# Mutating a minibinder against general odorant-binding protein 19d

The target was general odorant-binding protein 19d from Sciaridae.

Target sequence: MNILLKLVFLVYVFQASAKPLTPEESQAMFVDILTNCKAAEGASEDDALGIITHSVPKTKTESCLHACVMEKTGVVANGKFSMEGALQLAGMSGDPQKPKNVAVIGADCVSLDVVDRCELGQKIMACLHKGAATIGIYPATDMM

Starting binder: NPIVEILEEIARILLKLIKINEKILHIVQIMEHENKDGKEKEELQKTIKSIARTILRLMDAYIEVMKMVKEAQ

This is the structural model for those sequences.
Amino acid sequence: MNILLKLVFLVYVFQASAKPLTPEESQAMFVDILTNCKAAEGASEDDALGIITHSVPKTKTESCLHACVMEKTGVVANGKFSMEGALQLAGMSGDPQKPKNVAVIGADCVSLDVVDRCELGQKIMACLHKGAATIGIYPATDMM
Amino acid sequence: NPIVEILEEIARILLKLIKINEKILHIVQIMEHENKDGKEKEELQKTIKSIARTILRLMDAYIEVMKMVKEAQ
């Protein structure tokens, strides 16, 4: 294994384990993000069900809610799906399998080129569901 | 402080409900992967939505109790 591979591996391991959260801390962060995003996007309780169930959004408001959560968690950065952000989010659990799953299920999602932020949120969720089907798991448990 | 204890108990219930909902979702994913459709899958999907609604309502209750505690200070 050459020096470049060792450096890339060390950076990846450091990033993945830098900030493991307790289940209580992760829950508190999630509650705060979702509450703020519901208010910002004018989302009802019914609009927010898909966040909890990890469903592909069907309406504009549901899509905007998904977009808000993705932006706040780093899954979307600079108006695009961020594999780095998704891996960092998955690493917060401390379970090393979660970043590995995200790398597989999100691999094709890095090429999404969608200008509208709400539509991007919808397309990312659809893309992650497609990727998850290839390895027989649902993507949402590995992202939040 | 009894209000803090109530908030901690709501948080524990939320954590358990989130874990239960994830397990049921995983079962539905297996059924979809194996192309199994039917009444059992539909009932599980209804249960997932019902639990998700309860989680959202508990999150709202948690936030409201926190606001009341903060305002009393």

All structures and outcomes here were predicted by computation, and none was measured in an assay.

## The central stretches of the two helices

Round 1 paired Glu22Thr with Leu56Phe, and modeling suggested that the pair loosened binding relative to the starting design. In binder helix 1, Glu22 had made a hydrogen bond to target His54 and rested against target Thr141. In helix 2, Leu56 had sat among target Glu45, Ala48, Leu49 and Ile52. The variant could not be placed on the target with confidence, so its new contacts were unknown. Threonine may have been too short to reach the histidine, or the phenyl ring too bulky for the leucine's site, but the round could not separate the two effects.

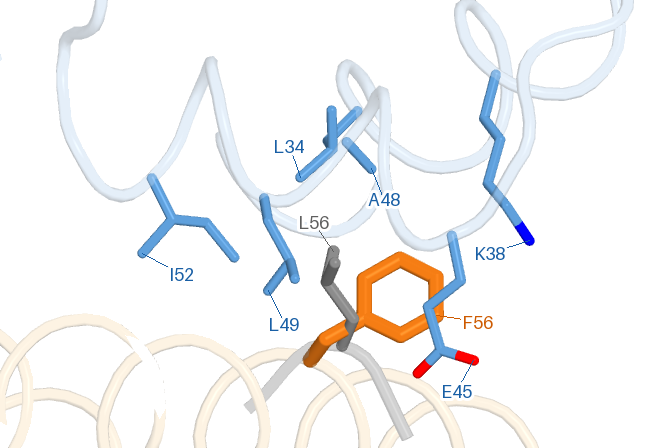
Leu56Phe near target Lys38, Glu45, Ala48, Leu49 and Ile52, with the old side chain in gray, the new one in orange and target residues in blue. Only one of the repeated predictions is pictured each time, with dashes for its possible hydrogen bonds; the text goes by what most predictions agree on, which may be fewer bonds.

Round 2 tried His26Gly, and the predicted call was no difference from the starting design. Neither the histidine nor the glycine at this helix 1 position held a steady contact with the target. Removing the side chain therefore took away no evident interaction, and the starting design was kept.

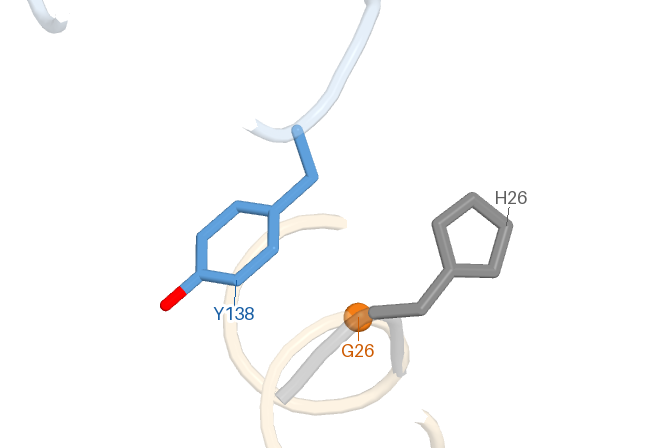
His26Gly shown with target Tyr138.

With Leu56Met in round 3, the binder's predicted hold on the target loosened. The leucine's contacts with target Glu45, Ala48, Leu49 and Ile52 gave way to a complex with no dependable arrangement. Methionine is hydrophobic and similar in size, but unbranched and more flexible. Since this mutation came alone, it suggested that the site needed the shape of leucine as well as its greasiness, a reading also consistent with the phenylalanine variant.

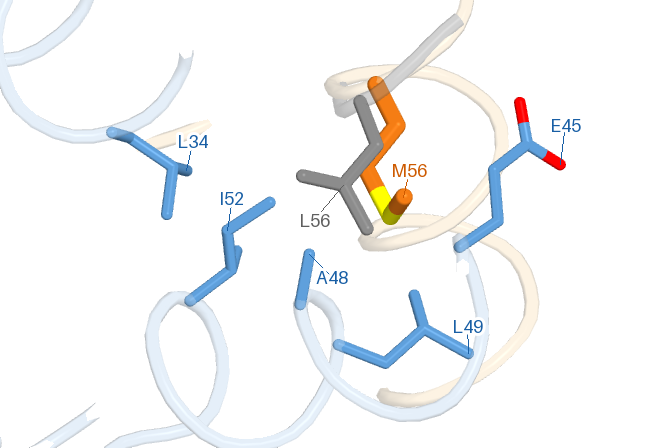
Leu56Met among target Leu34, Glu45, Ala48, Leu49 and Ile52.

The round 4 variant, Ile48Val with Arg53Glu, showed a loss in predicted affinity. Both positions lay in binder helix 2. Ile48 had leaned on target Thr53, while Arg53 had lain against target Glu45 and Leu49 and formed salt bridges with target Glu45 and Asp46. The variant's position on the target was uncertain. Putting a negative charge beside an acidic patch was a plausible cause, although the shorter valine could also have contributed.

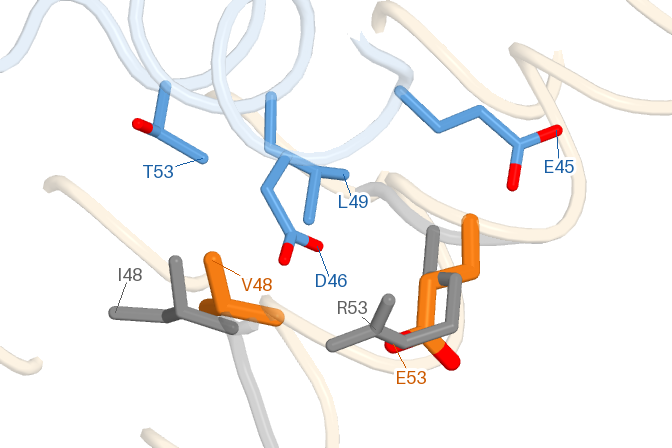
Arg53Glu and Ile48Val with target Glu45, Asp46, Leu49 and Thr53.

Round 5 combined Lys49Leu and Ile55Met, which together were annotated as reducing predicted affinity. In helix 2, binder Lys49 had only grazed target Leu49, and binder Ile55 had rested on target Ile52. Again, no reliable binding geometry emerged. Both replacements were hydrophobic and lay near hydrophobic target residues, so the old contacts offered no clear explanation, and neither mutation could be singled out.

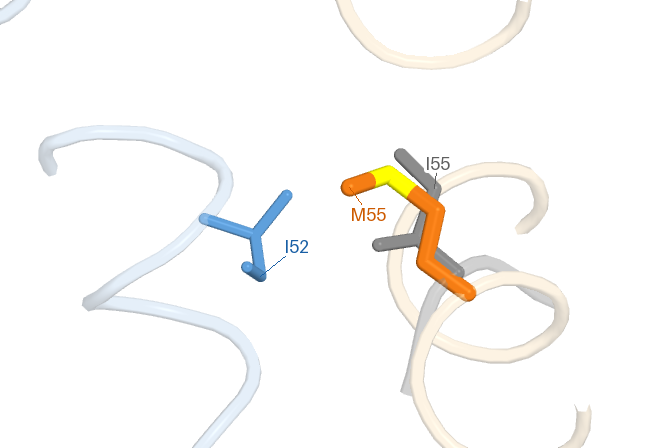
Ile55Met beside target Ile52, with the variant laid onto the earlier design's pose.

For Ala52Asn with Arg53Lys in round 6, the model suggested looser binding than for the starting design, which remained the best design so far. Binder Ala52 had fitted against target Ile52, next to the salt bridges from binder Arg53 to target Glu45 and Asp46. The variant did not settle into a trustworthy complex. Asparagine may have been too large and polar for the alanine's spot. Lysine kept the positive charge but lacked arginine's broad guanidinium group, which can engage neighboring carboxylates together. Either change could have mattered.

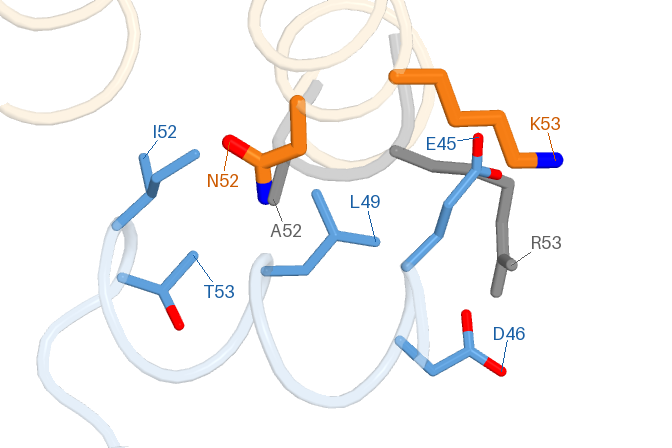
Arg53Lys and Ala52Asn near target Glu45, Asp46, Leu49, Ile52 and Thr53.

## Helix 1 and the C-terminal part of helix 2

Round 7 introduced Arg12Ser and Ile27Thr, and the predicted call was much better. Neither of these helix 1 positions had a steady target contact before or after mutation, so direct contacts did not explain the gain. The smaller side chains may have changed how the helix sat, but that was only an inference, and neither was tested alone. Both were carried forward in the new best design so far.

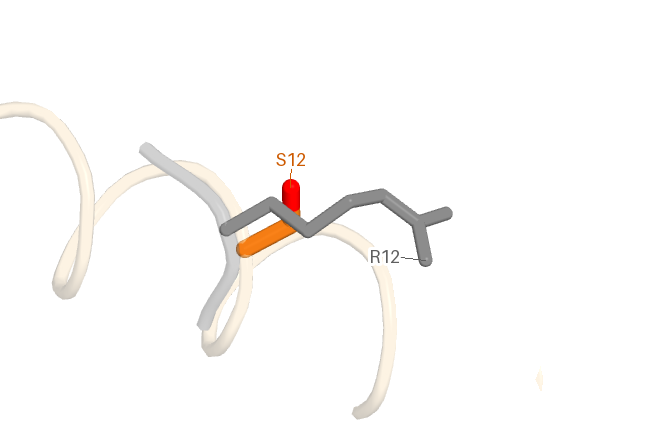
Arg12Ser, with no target residue close enough to be drawn.

With Leu25Tyr and Ile63Gln in round 8, the modeled hold on the target loosened greatly. In the best design so far, binder Leu25 in helix 1 had touched target Thr53, His54 and Ala140, whereas the tyrosine touched Thr53 and Tyr138. In helix 2, Gln63 kept the isoleucine's contacts with target Val31 and Thr35 and added a hydrogen bond to Thr35.

Elsewhere, binder Glu22 met target Thr141 and binder Met59 met target Ile52, but binder Leu15 lost its contact with target Glu24 and its backbone hydrogen bond to target Gln27. The larger ring may have displaced helix 1, or the polar amide may have suited the valine surface poorly. Whichever mattered, the added hydrogen bond did not rescue the pair, and both were dropped.

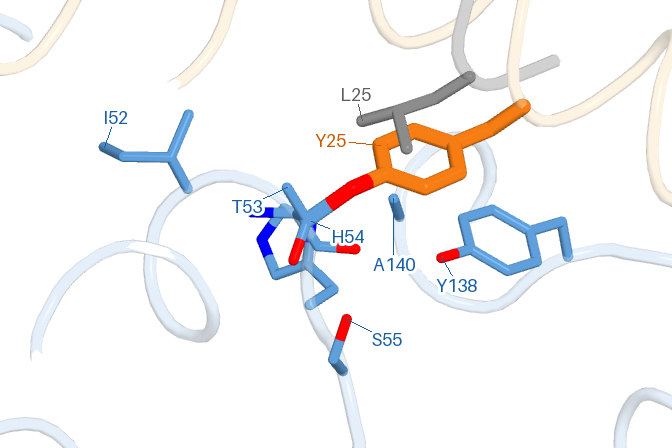
Leu25Tyr with target Ile52, Thr53, His54, Ser55, Tyr138 and Ala140.

The round 9 variant, Glu32Ile, showed a large gain in predicted affinity. Binder Glu32, late in helix 1, had made no steady contact, and the isoleucine only brushed target Tyr138. More changed at other positions. Binder Ser12 gained a hydrogen bond to target Glu24, and binder His26 came against target Pro139 and hydrogen-bonded to target Asp142. Meanwhile, binder Ala11 lost its backbone hydrogen bond to target Gln27, and binder Leu14 and Leu15 lost contacts with target Gln27 and Pro23, respectively.

A hydrophobic side chain in place of a charge may have let helix 1 settle more favorably along the target's Tyr138 loop. His26, dispensable in round 2, had now joined the interface. Glu32Ile was carried forward alongside Arg12Ser and Ile27Thr.

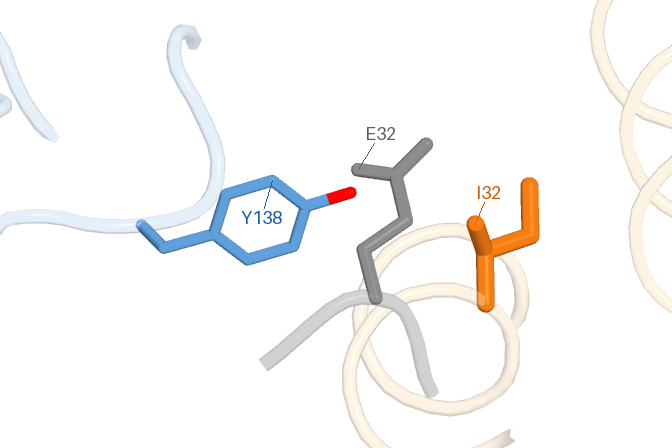
Glu32Ile beside target Tyr138, with the old binder laid onto the new pose.

In round 10, Lys16Gln was annotated as neutral for predicted affinity. This helix 1 position had no persistent target contact with either side chain. The lysine's positive charge appeared to add little to the interface, and the mutation was not adopted.

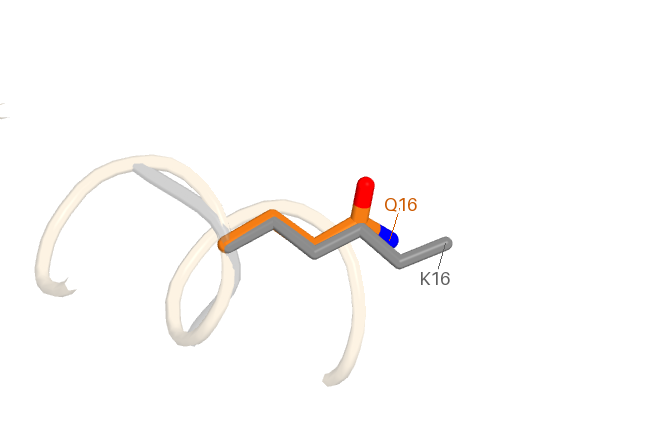
Lys16Gln, with no target residue near enough to appear.

## Helix 2 opposite target Leu49 and Ile52

Round 11 tested Lys49Glu, and the modeled complex suggested essentially unchanged binding compared with the best design so far. Like the lysine, the glutamate made only glancing contact with target Leu49, while binder Arg53 gained a contact with that same leucine. Tolerance of a charge reversal suggested that binder position 49 lay at the rim, where solvent could accommodate either charge. Lys49 stayed.

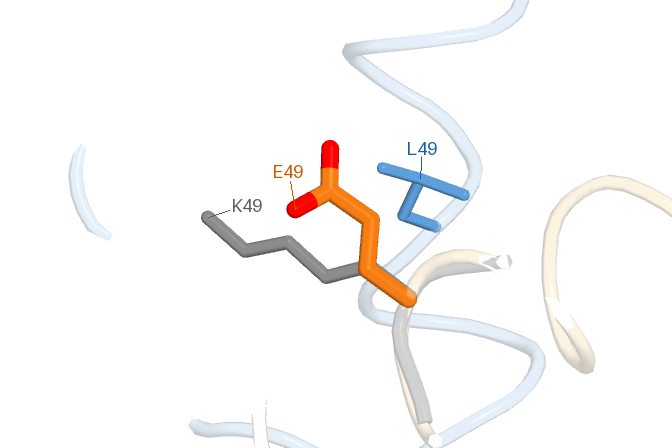
Lys49Glu next to target Leu49.

For Ile55Arg in round 12, the predicted call was no real difference. The arginine rested on target Ile52 as the isoleucine had, perhaps using the hydrocarbon part of its side chain. Binder Glu22 gained a hydrogen bond to target Gln27, while binder Leu15 lost its backbone bond to that residue. Isoleucine was kept but was evidently not essential here. The methionine of round 5 had come with a second mutation and in an earlier design, so it did not contradict this.

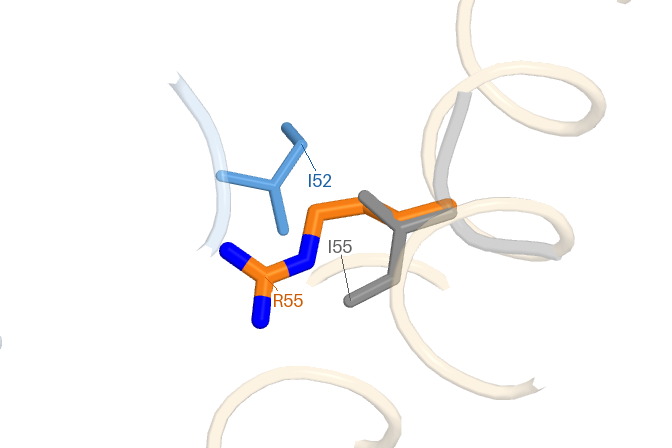
Ile55Arg against target Ile52.

## Along helix 1 and across to the acidic patch

With Ile18Lys in round 13, the binder's predicted hold loosened sharply. Binder Ile18 in helix 1 had lightly touched target Gln27 and Val31. The lysine hydrogen-bonded to Gln27 and lay against Val31, but binder Leu15 lost its backbone hydrogen bond to Gln27, and binder Met59 lost contact with target Ile52. The Leu15 bond had also disappeared in round 12 without a penalty, so it was unlikely to be the whole explanation. More plausibly, a charged group was costly in this partly hydrophobic setting and disturbed the seating of both helices. The mutation was dropped.

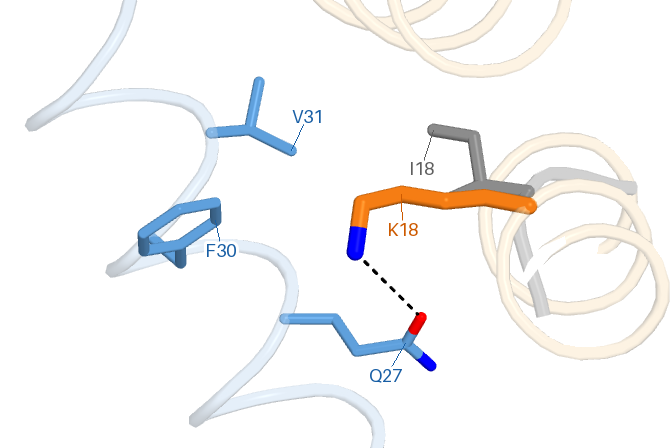
Ile18Lys near target Gln27, Phe30 and Val31.

The round 14 variant, Pro2Lys, showed no appreciable change in predicted affinity. At the very start of binder helix 1, neither proline nor lysine engaged the target consistently. This end seemed to lie outside the interface, and Pro2 was retained.

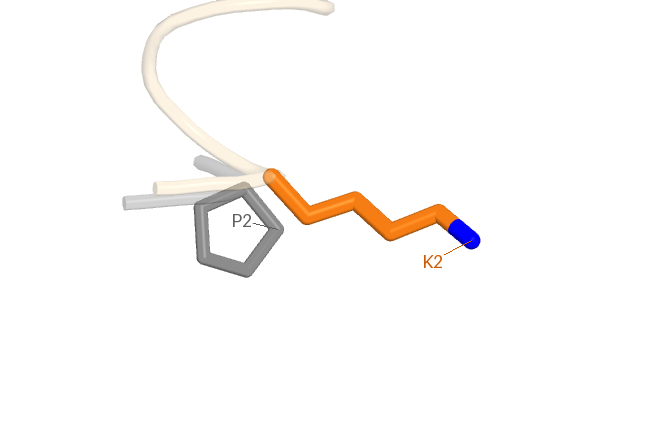
Pro2Lys, with no target residue within drawing range.

In round 15, Arg53Ile was annotated as lowering predicted affinity. The isoleucine touched target Leu49 but gave up the arginine's contact with target Glu45 and its salt bridges to Glu45 and Asp46. Binder Glu22, Lys49 and Met59 gained interactions with target Gln27, Leu49 and Leu34, respectively. Binder Leu15, Ile30 and Ala52 lost theirs with target Gln27, Pro139 and Ile52.

This round isolated position 53 and suggested that hydrophobic contact could not replace the charge pairing. The paired variants carrying glutamate or lysine there had also fared worse, consistent with a preference for arginine itself. Arg53 stayed.

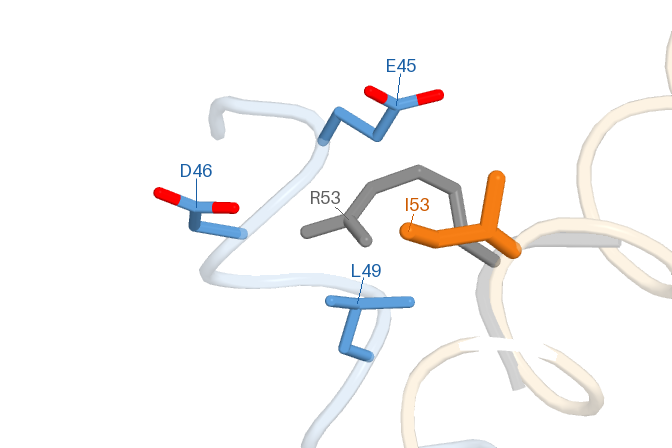
Arg53Ile facing target Glu45, Asp46 and Leu49.

For Leu25Val in round 16, modeling suggested that binding was about the same as for the best design so far. By then, binder Leu25 only skimmed target Ile52. The shorter valine made no lasting contact, while binder Ile48 gained one with target Thr53. Position 25 thus tolerated a smaller side chain in this design, though that did not establish whether tyrosine had been the problem in round 8. Leucine was kept.

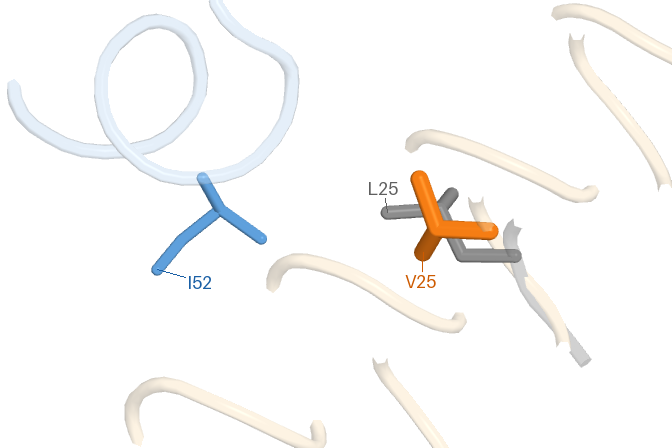
Leu25Val shown with target Ile52.

## The whole interface

The best design overall was that of round 9, carrying Arg12Ser, Ile27Thr and Glu32Ile. It was predicted to bind far better than the starting design, with a confidently modeled interface.

Final binder: NPIVEILEEIASILLKLIKINEKILHTVQIMIHENKDGKEKEELQKTIKSIARTILRLMDAYIEVMKMVKEAQ

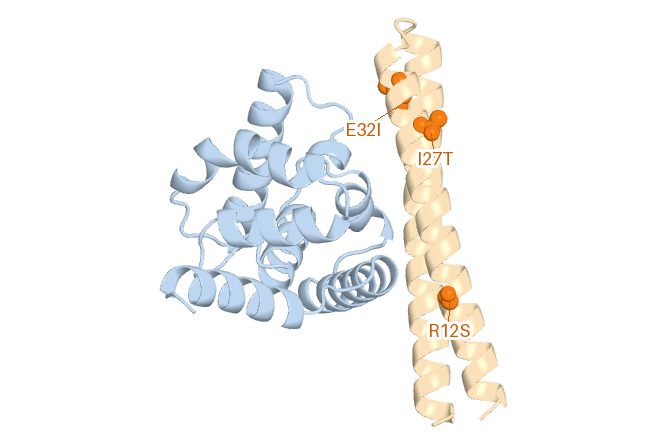
The final complex, with the target in pale blue, the binder in pale orange and side chains that differ from the start as orange spheres.

The predictions favored a binder whose helix 2 laid nonpolar side chains on the target and flanked them with complementary charges. Binder Leu56 fitted among target Glu45, Ala48, Leu49 and Ile52, with binder Ala52, Ile55 and Met59 also covering Ile52. Binder Met59, Tyr62 and Ile63 covered the surface around target Val31. Arginine was favored at binder position 53, facing target Glu45 and Asp46. Binder Arg57 also paired with Glu45, and binder Asp60 with target Lys38, though neither was varied.

In helix 1, the favored design placed binder Leu15 against target Glu24, Gln27 and Ala28. Binder Ser12, His26 and Gln29 offered hydrogen bonds to target Glu24, Asp142 and Thr141, respectively, while binder Ile30 and His33 met target Pro139 and Tyr138. The predictions also preferred isoleucine over glutamate at binder position 32, and Ser12 with Thr27 as a pair, even though these mutations made little direct contact when introduced.

Binder positions 2, 16, 25, 49 and 55 each tolerated a single substitution. The changes to avoid, according to the predictions, were methionine in place of Leu56, giving up Arg53, lysine in place of the hydrophobic Ile18, and Tyr25 combined with Gln63. A new hydrogen bond was not enough by itself to improve a design, since both of the steepest predicted losses came with one.